Designing a minibinder for a fungal lipase-type domain-containing protein

The target is a fungal lipase-type domain-containing protein from Mesangiospermae.

Target sequence: MERNGSWLRAMVVLTCLVAVSGARELEVRSKVHKAVYNHTLATILVEYASAVYMSDLTELFSWTCPRCDGKTKGFEVIELIVDIQHCLQAYVGVAEDLNAVVIAFRGTQEHSIQNWVEDLYWKQLDINYPGMPGAMVHHGFYYAYHNTTIRPGILDAVMRAKDLYGDVNVIATGHSMGGAMASFCGLDLVVNHEAQNVQVLTFGQPRIGNAVFASYYSDRVPNTIRITNGHDIVPHLPPYYSRFPQKTYHHFPREIGNWQ

Starting binder sequence: PRRRLRVTVSDDDDDPDTVQLKFEDGDARIVITLSRAAFRELLEQASSSFSSKSFFSSSSSDIFFALQSIIKRRLRRR

Modelled complex:
């Protein structure tokens, strides 16, 4: 087994970046390039992340809803996915102005997200995400994407969109819990479906895994931006404290704070 | 007259208590998943709304209208 050169360098880099005394509050760093922040794109994507909350499915499907009339005008919905049992909603469509498939996940209000966060059951990443033992995630956020009808609906719709429009960019977005789901979607597409040109941009996203997960994620989905507002408590949930470092929640890079 | 959506109702082979409703317009579609109990509630509400006619003879737009109250209750947020 190769023991010294590559192992030692990888462990030293991860240890230096993660084991620093402030590691619980630091974003996990990666050797891959950080995402470049595009403000114009963020102002477009916030409208996509807002629109997925519309409950009039006819207006949302035809992209004529109140939150559909702005910078997203002309969006072509491929699939609108509703899981009533779990109170989840998402859509996939094509934004020709972005040369991209856009995937948006419904989040929840701040008070409802606290109930989800208070279920602190951890999920160890399984065979679906090989390559880093000890990566652990919030069970509820993982379940919402992986163990509902959302994931199969998203994957089928992305495949159909690419069949129709070719190999376009893929952008996953969402607010609050929707941002957590978008992050898992981006990871799933890259790791399990070899997707290229995947970008994740989220708004008010909570922490979703431990430091090992944050490192795993940032290595695979480096084009990720988390947008936060200083008075929003959701990005600070679950609270950053634990008696065991492997069960301490961390954010992955890159955060754009005090947005707006 | 409006364009009609093609409607498909199916069970999940792995979960017989789960019902899937698909509404298709060309390459685009709406996929709604609900419990069999919620689906029965939908049929009861739609039947009440269309007391002079059958729910299954209603247009796809009428089906969406009947669904919205159930969906709004279940989603609880915007």
């Amino acid at each position: 087994m190769e023991r010294n050169g590559s192992w030692l360098r990888a462990m030293v880099v991860l240890t230096c970046l993660v084991a620093v005394s402030g590691a619980r509050e630091l974003e996990v760093r990666s050797k891959v390039h950080k995402a470049v922040y595009n403000h114009t794109l963020a102002t477009i994507l916030v409208e996509y992340a807002s629109a997925v909350y519309m409950s009039d499915l006819t207006e949302l499907f035809s992209w004529t809803c109140p939150r559909c009339d702005g910078k997203t005008k002309g969006f072509e919905v491929i699939e609108l996915i509703v899981d009533i049992q779990h109170c989840l909603q998402a859509y996939v469509g094509v934004a020709e102005d972005l040369n991209a498939v856009v995937i948006a996940f419904r989040g929840t209000q701040e008070h409802s997200i606290q109930n989800w966060v208070e279920d602190l059951y951890w999920k160890q990443l399984d065979i679906n995400y090989p390559g880093m033992p000890g990566a652990m995630v919030h069970h509820g956020f993982y379940y919402a994407y992986h163990n509902t009808t959302i994931r199969p609906g998203i994957l089928d719709a992305v495949m159909r969109a690419k069949d129709l429009y070719g190999d376009v960019n893929v952008i996953a977005t969402g607010h609050s819990m929707g941002g957590a789901m978008a992050s898992f979607c981006g990871l799933d597409l890259v790791v399990n479906h070899e997707a290229q040109n995947v970008q994740v941009l989220t708004f008010g996203q909570p922490r979703i895994g431990n430091a090992v997960f944050a490192s795993y994620y940032s290595d695979r989905v480096p084009n990720t931006i988390r947008i936060t507002n200083g008075h929003d408590i959701v990005p600070h949930l679950p609270p950053y404290y634990s008696r065991f470092p492997q069960k301490t929640y961390h954010h992955f890079p890159r955060e754009i704070g005090n947005w707006q | 007259p409006r364009r009609r959506l093609r409607v498909t109702v199916s069970d999940d082979d792995d979960d017989p208590d789960t019902v899937q409703l698909k509404f298709e317009d060309g390459d685009a579609r709406i996929v709604i998943t609900l419990s069999r109990a919620a689906f029965r509630e939908l049929l009861e509400q739609a039947s009440s709304s269309f007391s002079s006619k059958s729910f299954f003879s209603s247009s796809s737009s009428d089906i969406f209208f009947a669904l919205q109250s159930i969906i709004k209750r279940r989603l609880r947020r915007r």

Every structure and outcome here is a computed prediction, not a measurement.

1. Is the binder with aspartate 27 to arginine, isoleucine 32 to valine and leucine 75 to arginine better, worse or the same as the start? Prediction: Better. Loop residue 27 trades contact with the target's Leu164 for a salt bridge to Glu76 and a hydrogen bond to Tyr165. Helix residue 75, formerly against the target's Cys87, now hydrogen-bonds to Gln89 and lies along Arg106 despite their like charges. Strand residue 32 keeps its contacts. The new polar bonds may explain the gain, and all three mutations carry forward.

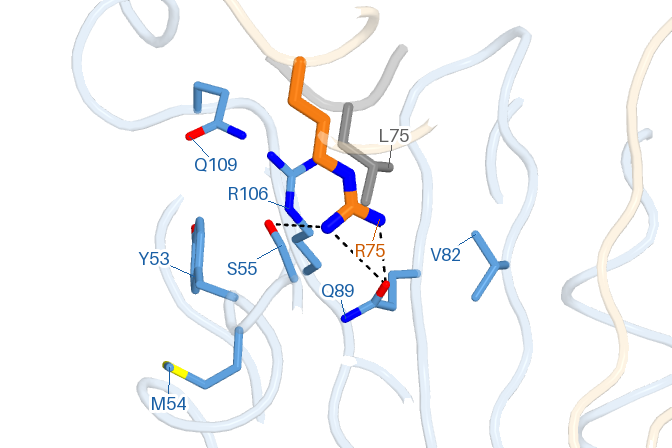
Leucine 75 to arginine, with the old side chain gray, the new one orange, and target residues including Gln89 and Arg106 blue. Only one of the repeated predictions is pictured each time, with dashes for its possible hydrogen bonds; the discussion ignores those that don't recur across predictions.

2. Do aspartate 13 to glutamate and isoleucine 30 to alanine improve on the best design so far? Prediction: No, binding declines. Position 13 has no lasting target contact either way. Strand residue 30 still touches the target's Phe61 and Leu80, but alanine probably fills this hydrophobic patch less well. Designs that fail to improve are set aside.

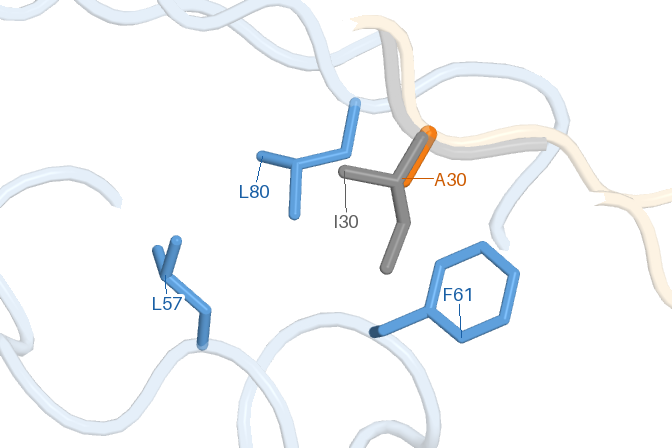
Isoleucine 30 to alanine, with the target's Leu57, Phe61 and Leu80.

3. Should I prioritize valine 32 to isoleucine, threonine 33 to methionine and leucine 67 to valine? Prediction: No, binding falls. Met33 keeps the strand's backbone bonds to the target's Val82 and Ile84 and reaches Asp83, but lacks the hydroxyl that bonded to Thr149. Ile32 loses the target's Val82, and helix residue 67 no longer grazes Ile84. Any of these could contribute.

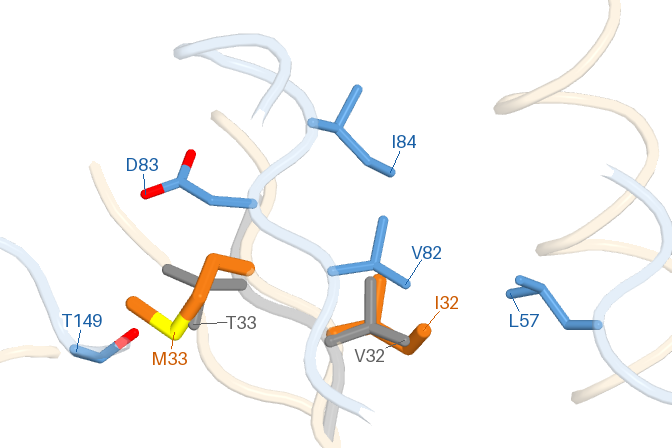
Threonine 33 to methionine and valine 32 to isoleucine, with the target's Val82, Asp83, Ile84 and Thr149.

4. How does the design with serine 35 to threonine and arginine 78 to glutamine bind? Prediction: More tightly than the best design so far. Strand residue 35 goes from brushing the target's Gln85 to resting against it. At the binder's tail, Arg78 had no stable contact, whereas Gln78 touches the target's Cys87 and hydrogen-bonds to Thr108 and, through backbone, Ser112. A neutral amide may suit this spot near the target's positive Arg106. Both mutations join the best design so far.

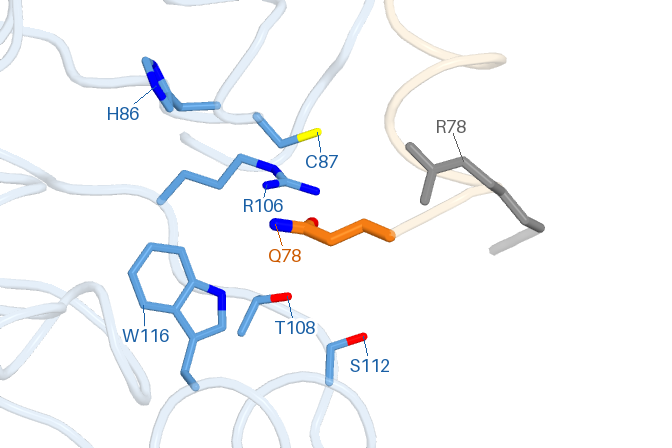
Arginine 78 to glutamine, with the old binder laid onto the new pose and the target's Cys87, Thr108 and Ser112.

5. What is the impact of isoleucine 30 to alanine, glutamine 68 to asparagine and lysine 72 to glutamine? Prediction: Negative, most likely. On the helix, residue 68 gives up the target's Ser55 but bonds to the Leu57 backbone, while residue 72 still touches Ser55. The binder's Arg75 also loses a hydrogen bond to that serine. Ala30 again offers the target's Phe61 less hydrophobic surface, so the cause is ambiguous.

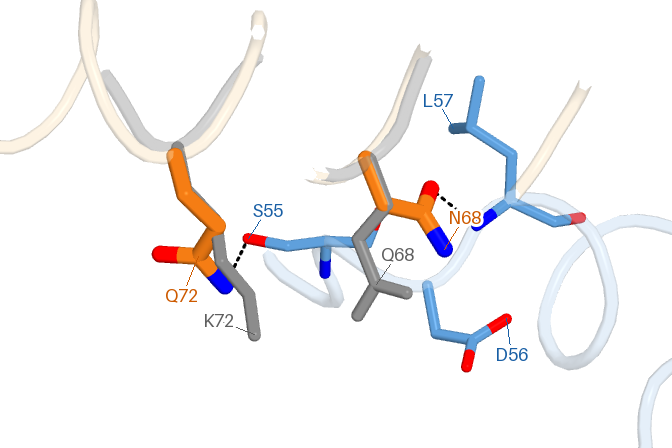
Glutamine 68 to asparagine and lysine 72 to glutamine, with the target's Ser55, Asp56 and Leu57.

6. Is the design with isoleucine 30 to alanine and serine 54 to alanine better, worse or the same? Prediction: Worse. The binder's helix residue 54 stays clear of the target, making Ala30 the likelier cause. As in both earlier Ala30 designs, the neighboring Ala28 loses the target's Ile78, suggesting that isoleucine helps seat this stretch.

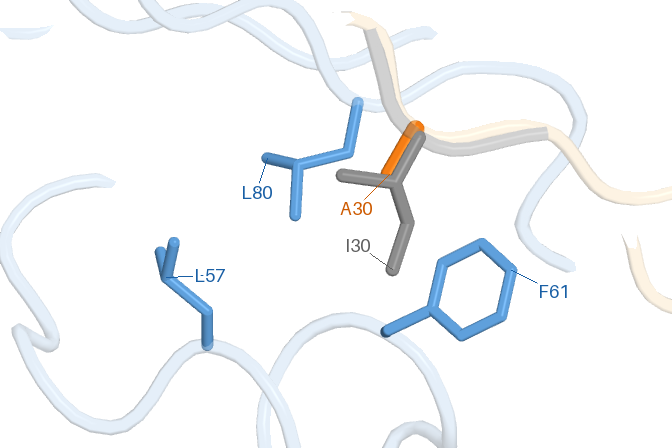
Isoleucine 30 to alanine, beside the target's Phe61 and Leu80.

7. Does binding improve with aspartate 13 to glutamate, lysine 22 to arginine and threonine 33 to alanine? Prediction: No, it declines. Neither position 13 nor 22 holds a target contact before or after. Ala33 preserves the backbone pairing but loses the hydrogen bond to the target's Thr149, a plausible cost.

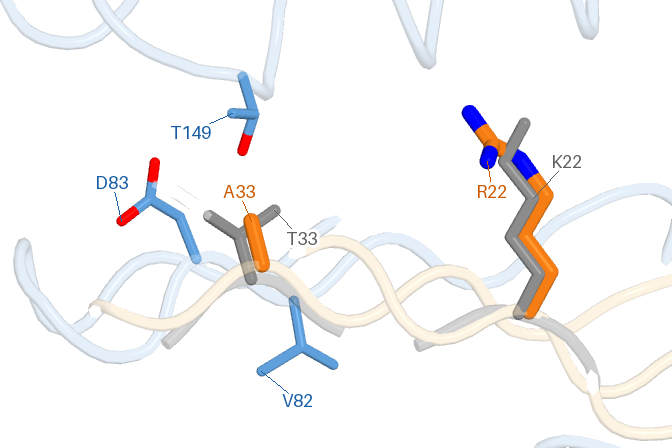
Threonine 33 to alanine and lysine 22 to arginine, with the target's Val82, Asp83 and Thr149.

8. Should I prioritize arginine 29 to serine, isoleucine 30 to tyrosine and arginine 75 to methionine? Prediction: No, binding falls sharply. The model cannot place this binder reliably, so its contacts are unknown. Serine cannot reproduce Arg29's salt bridges to the target's Glu79 and Asp156, methionine lacks Arg75's polar tip, and tyrosine may crowd the target's Phe61 and Leu80.

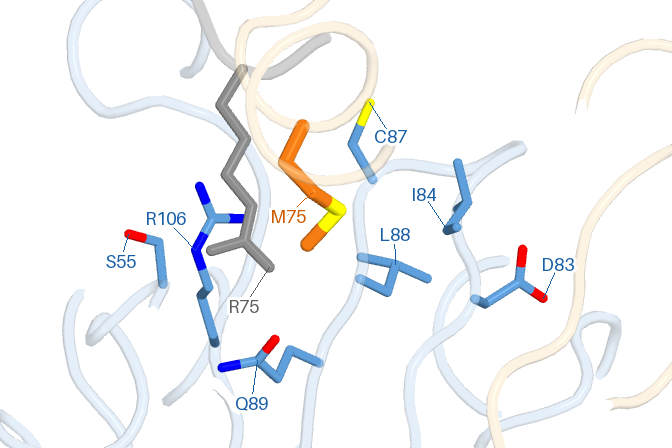
Arginine 75 to methionine, with the target's Ser55, Cys87, Gln89 and Arg106.

9. How does the design with threonine 33 to alanine and lysine 72 to glutamine bind? Prediction: More weakly than the best design so far. The hydrogen bond to the target's Thr149 disappears again. Gln72 only skims the target's Ser55, and the binder's Gln68 and Arg75 lose that residue, so both strand and helix may be loosened.

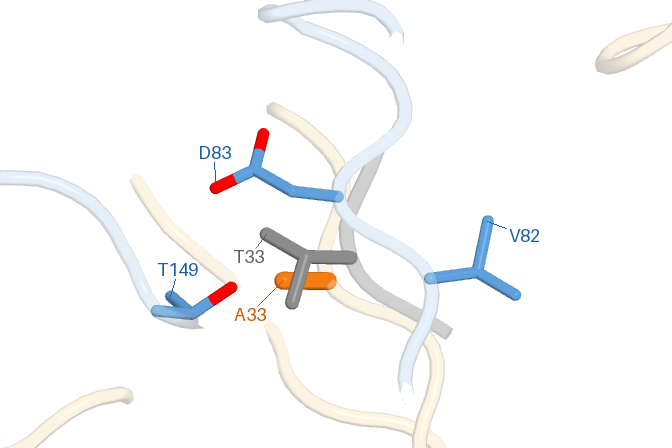
Threonine 33 to alanine, with the target's Val82, Asp83 and Thr149.

10. What is the impact of valine 31 to threonine, leucine 34 to isoleucine and arginine 75 to leucine? Prediction: Probably negative. On the strand, Thr31 adds a hydrogen bond to the target's Glu79, and residue 34 stays against Ile84. Leu75 makes a backbone bond with the target's Arg106 but forfeits arginine's bonds to Ser55 and Gln89. Together with design 1, this suggests that arginine suits these polar surroundings.

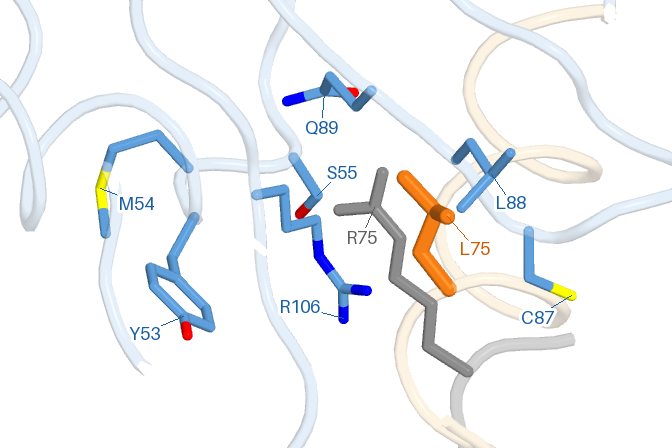
Arginine 75 to leucine, with the target's Ser55, Cys87, Gln89 and Arg106.

11. Is the design with arginine 29 to leucine, isoleucine 30 to tyrosine and phenylalanine 64 to leucine better, worse or the same? Prediction: Far worse. No dependable binding arrangement emerges. The mutations remove Arg29's charge and the helix's aromatic ring against the target's Leu57 and Thr58. Tyr30, shared with design 8, is another suspect.

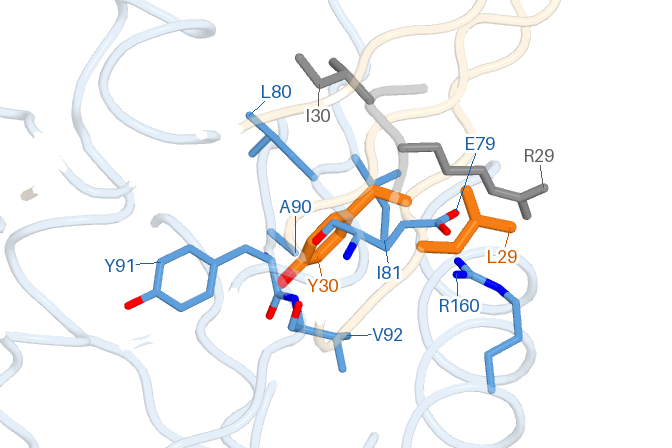
Arginine 29 to leucine and isoleucine 30 to tyrosine, laid onto the earlier design's pose, with the target's Glu79, Leu80 and Arg160.

12. Does binding improve with threonine 33 to alanine, glutamine 68 to asparagine and arginine 74 to tyrosine? Prediction: No, it is about on a par. The bond to the target's Thr149 goes, and Asn68 only grazes Ser55 and Asp56. However, helix residue 74 now covers the target's Gln85 as well as Ile84. The ring may offset the losses, so Thr33's hydroxyl looks helpful but not essential.

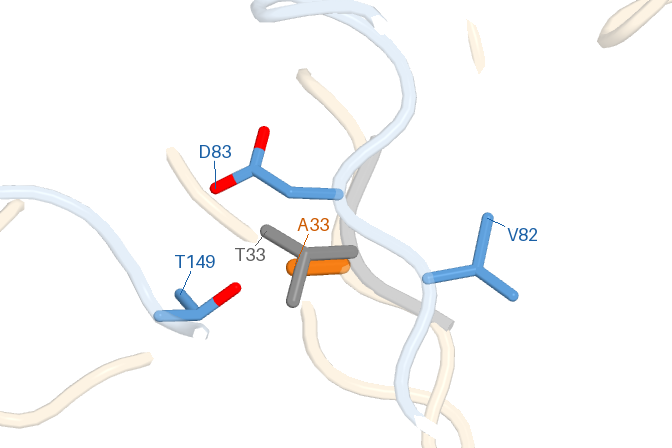
Threonine 33 to alanine, beside the target's Val82, Asp83 and Thr149.

13. Should I prioritize leucine 5 to isoleucine and threonine 33 to alanine? Prediction: No, binding falls. Loop residue 5 leaves the target's Phe61, as does the binder's Arg3, and Ala33 again cannot hydrogen-bond to Thr149. Either mutation could be responsible.

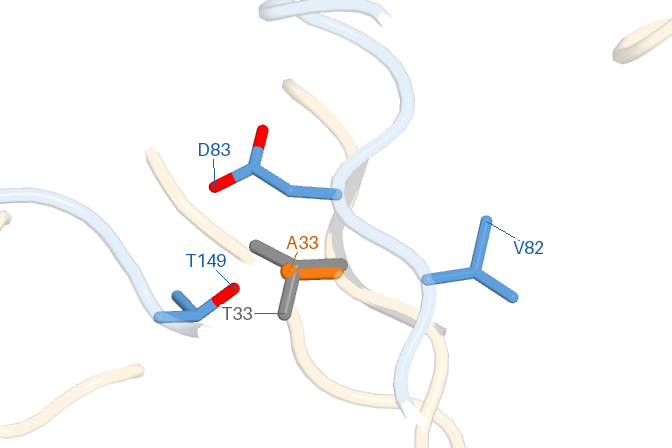
Threonine 33 to alanine, near the target's Val82, Asp83 and Thr149.

14. How does the design with arginine 29 to asparagine, valine 31 to phenylalanine and leucine 67 to valine bind? Prediction: About as well as the best design so far, which stays in place. Asn29 keeps the backbone bonds to the target's Ile78 and Leu80 but loses both salt bridges, and residue 67 loses its faint contacts. Phe31 gains the target's Glu79 and Ile81, perhaps compensating. Arg29's charge thus appears replaceable.

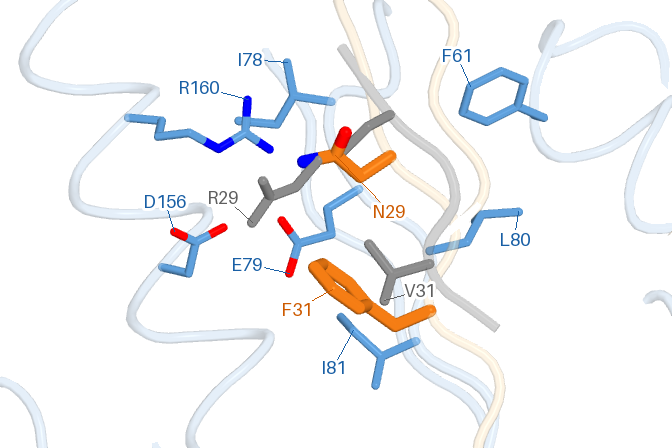
Arginine 29 to asparagine and valine 31 to phenylalanine, with the target's Glu79, Ile81 and Asp156.

15. What is the impact of phenylalanine 64 to tyrosine and leucine 67 to methionine? Prediction: Negative, most likely. Tyr64 gains hydrogen bonds to the target's Thr58 but leaves Leu57, which Met67 now touches more firmly. The binder's Gln68 and Arg75 lose the target's Ser55. These mixed changes do not clearly explain the decline.

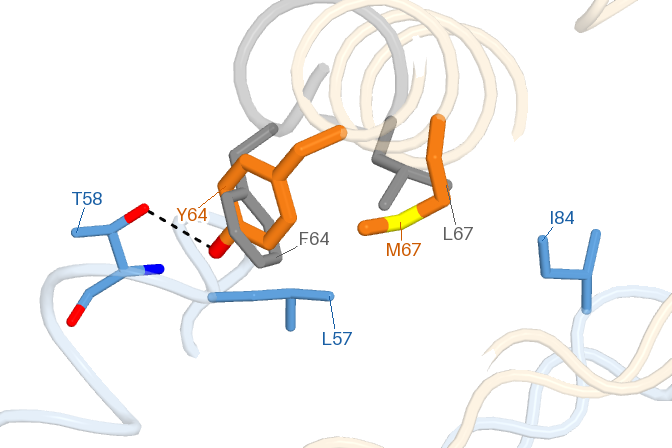
Phenylalanine 64 to tyrosine and leucine 67 to methionine, with the target's Leu57, Thr58 and Ile84.

16. Is the design with arginine 3 to tyrosine and isoleucine 30 to tyrosine better, worse or the same? Prediction: Far worse. Both original residues touch the target's Phe61, and the variant cannot be positioned with confidence. Every Tyr30 design shares this fate, suggesting that the ring is too bulky here, although it is never tested alone.

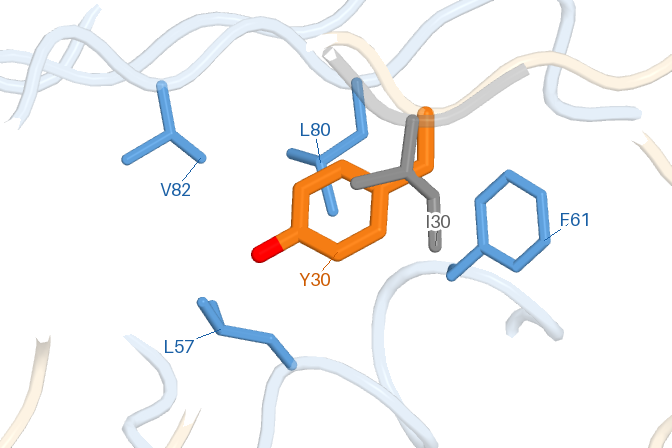
Isoleucine 30 to tyrosine, with the target's Leu57, Phe61, Leu80 and Val82.

Design 4 is the best overall, predicted to bind far better than the start. It carries Arg27, Val32, Thr35, Arg75 and Gln78. In its final model, Arg27 retains only a backbone bond to the target's Arg160, so the early salt bridge is uncertain.

Final binder sequence: PRRRLRVTVSDDDDDPDTVQLKFEDGRARIVVTLTRAAFRELLEQASSSFSSKSFFSSSSSDIFFALQSIIKRRRRRQ

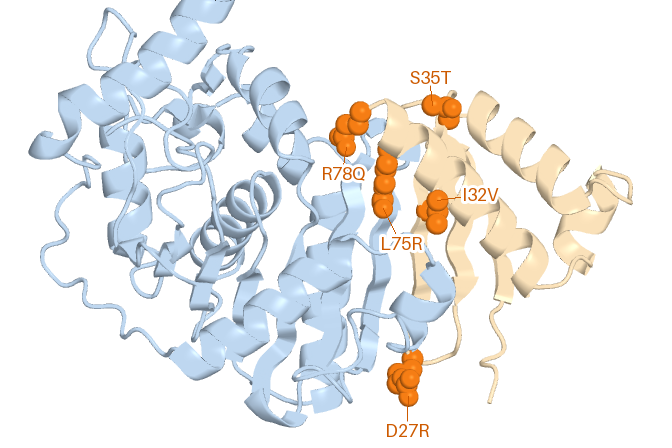
The final complex, with the target pale blue, the binder pale orange, and side chains that differ from the start as orange spheres.

The predictions favor a binder whose strand pairs, through the backbones of residues 29, 31 and 33, with the target's Ile78 to Ile84. On that strand they favor isoleucine at 30 against the target's Phe61 and Leu80, aliphatic residues at 32 and 34 against Ile84, and threonines at 33 and 35 for Thr149 and Gln85. Alongside, they favor phenylalanine at 64 on the target's Leu57, arginine at 75 bonding to Ser55 and Gln89, and glutamine at 78 reaching Thr108 and Ser112. Positions 29, 31 and 74 appear more adaptable. Since mutations always come in groups, these preferences are inferences. The predictions argue against dropping Thr33's hydroxyl without compensation, against alanine at 30, and most strongly against tyrosine at 30.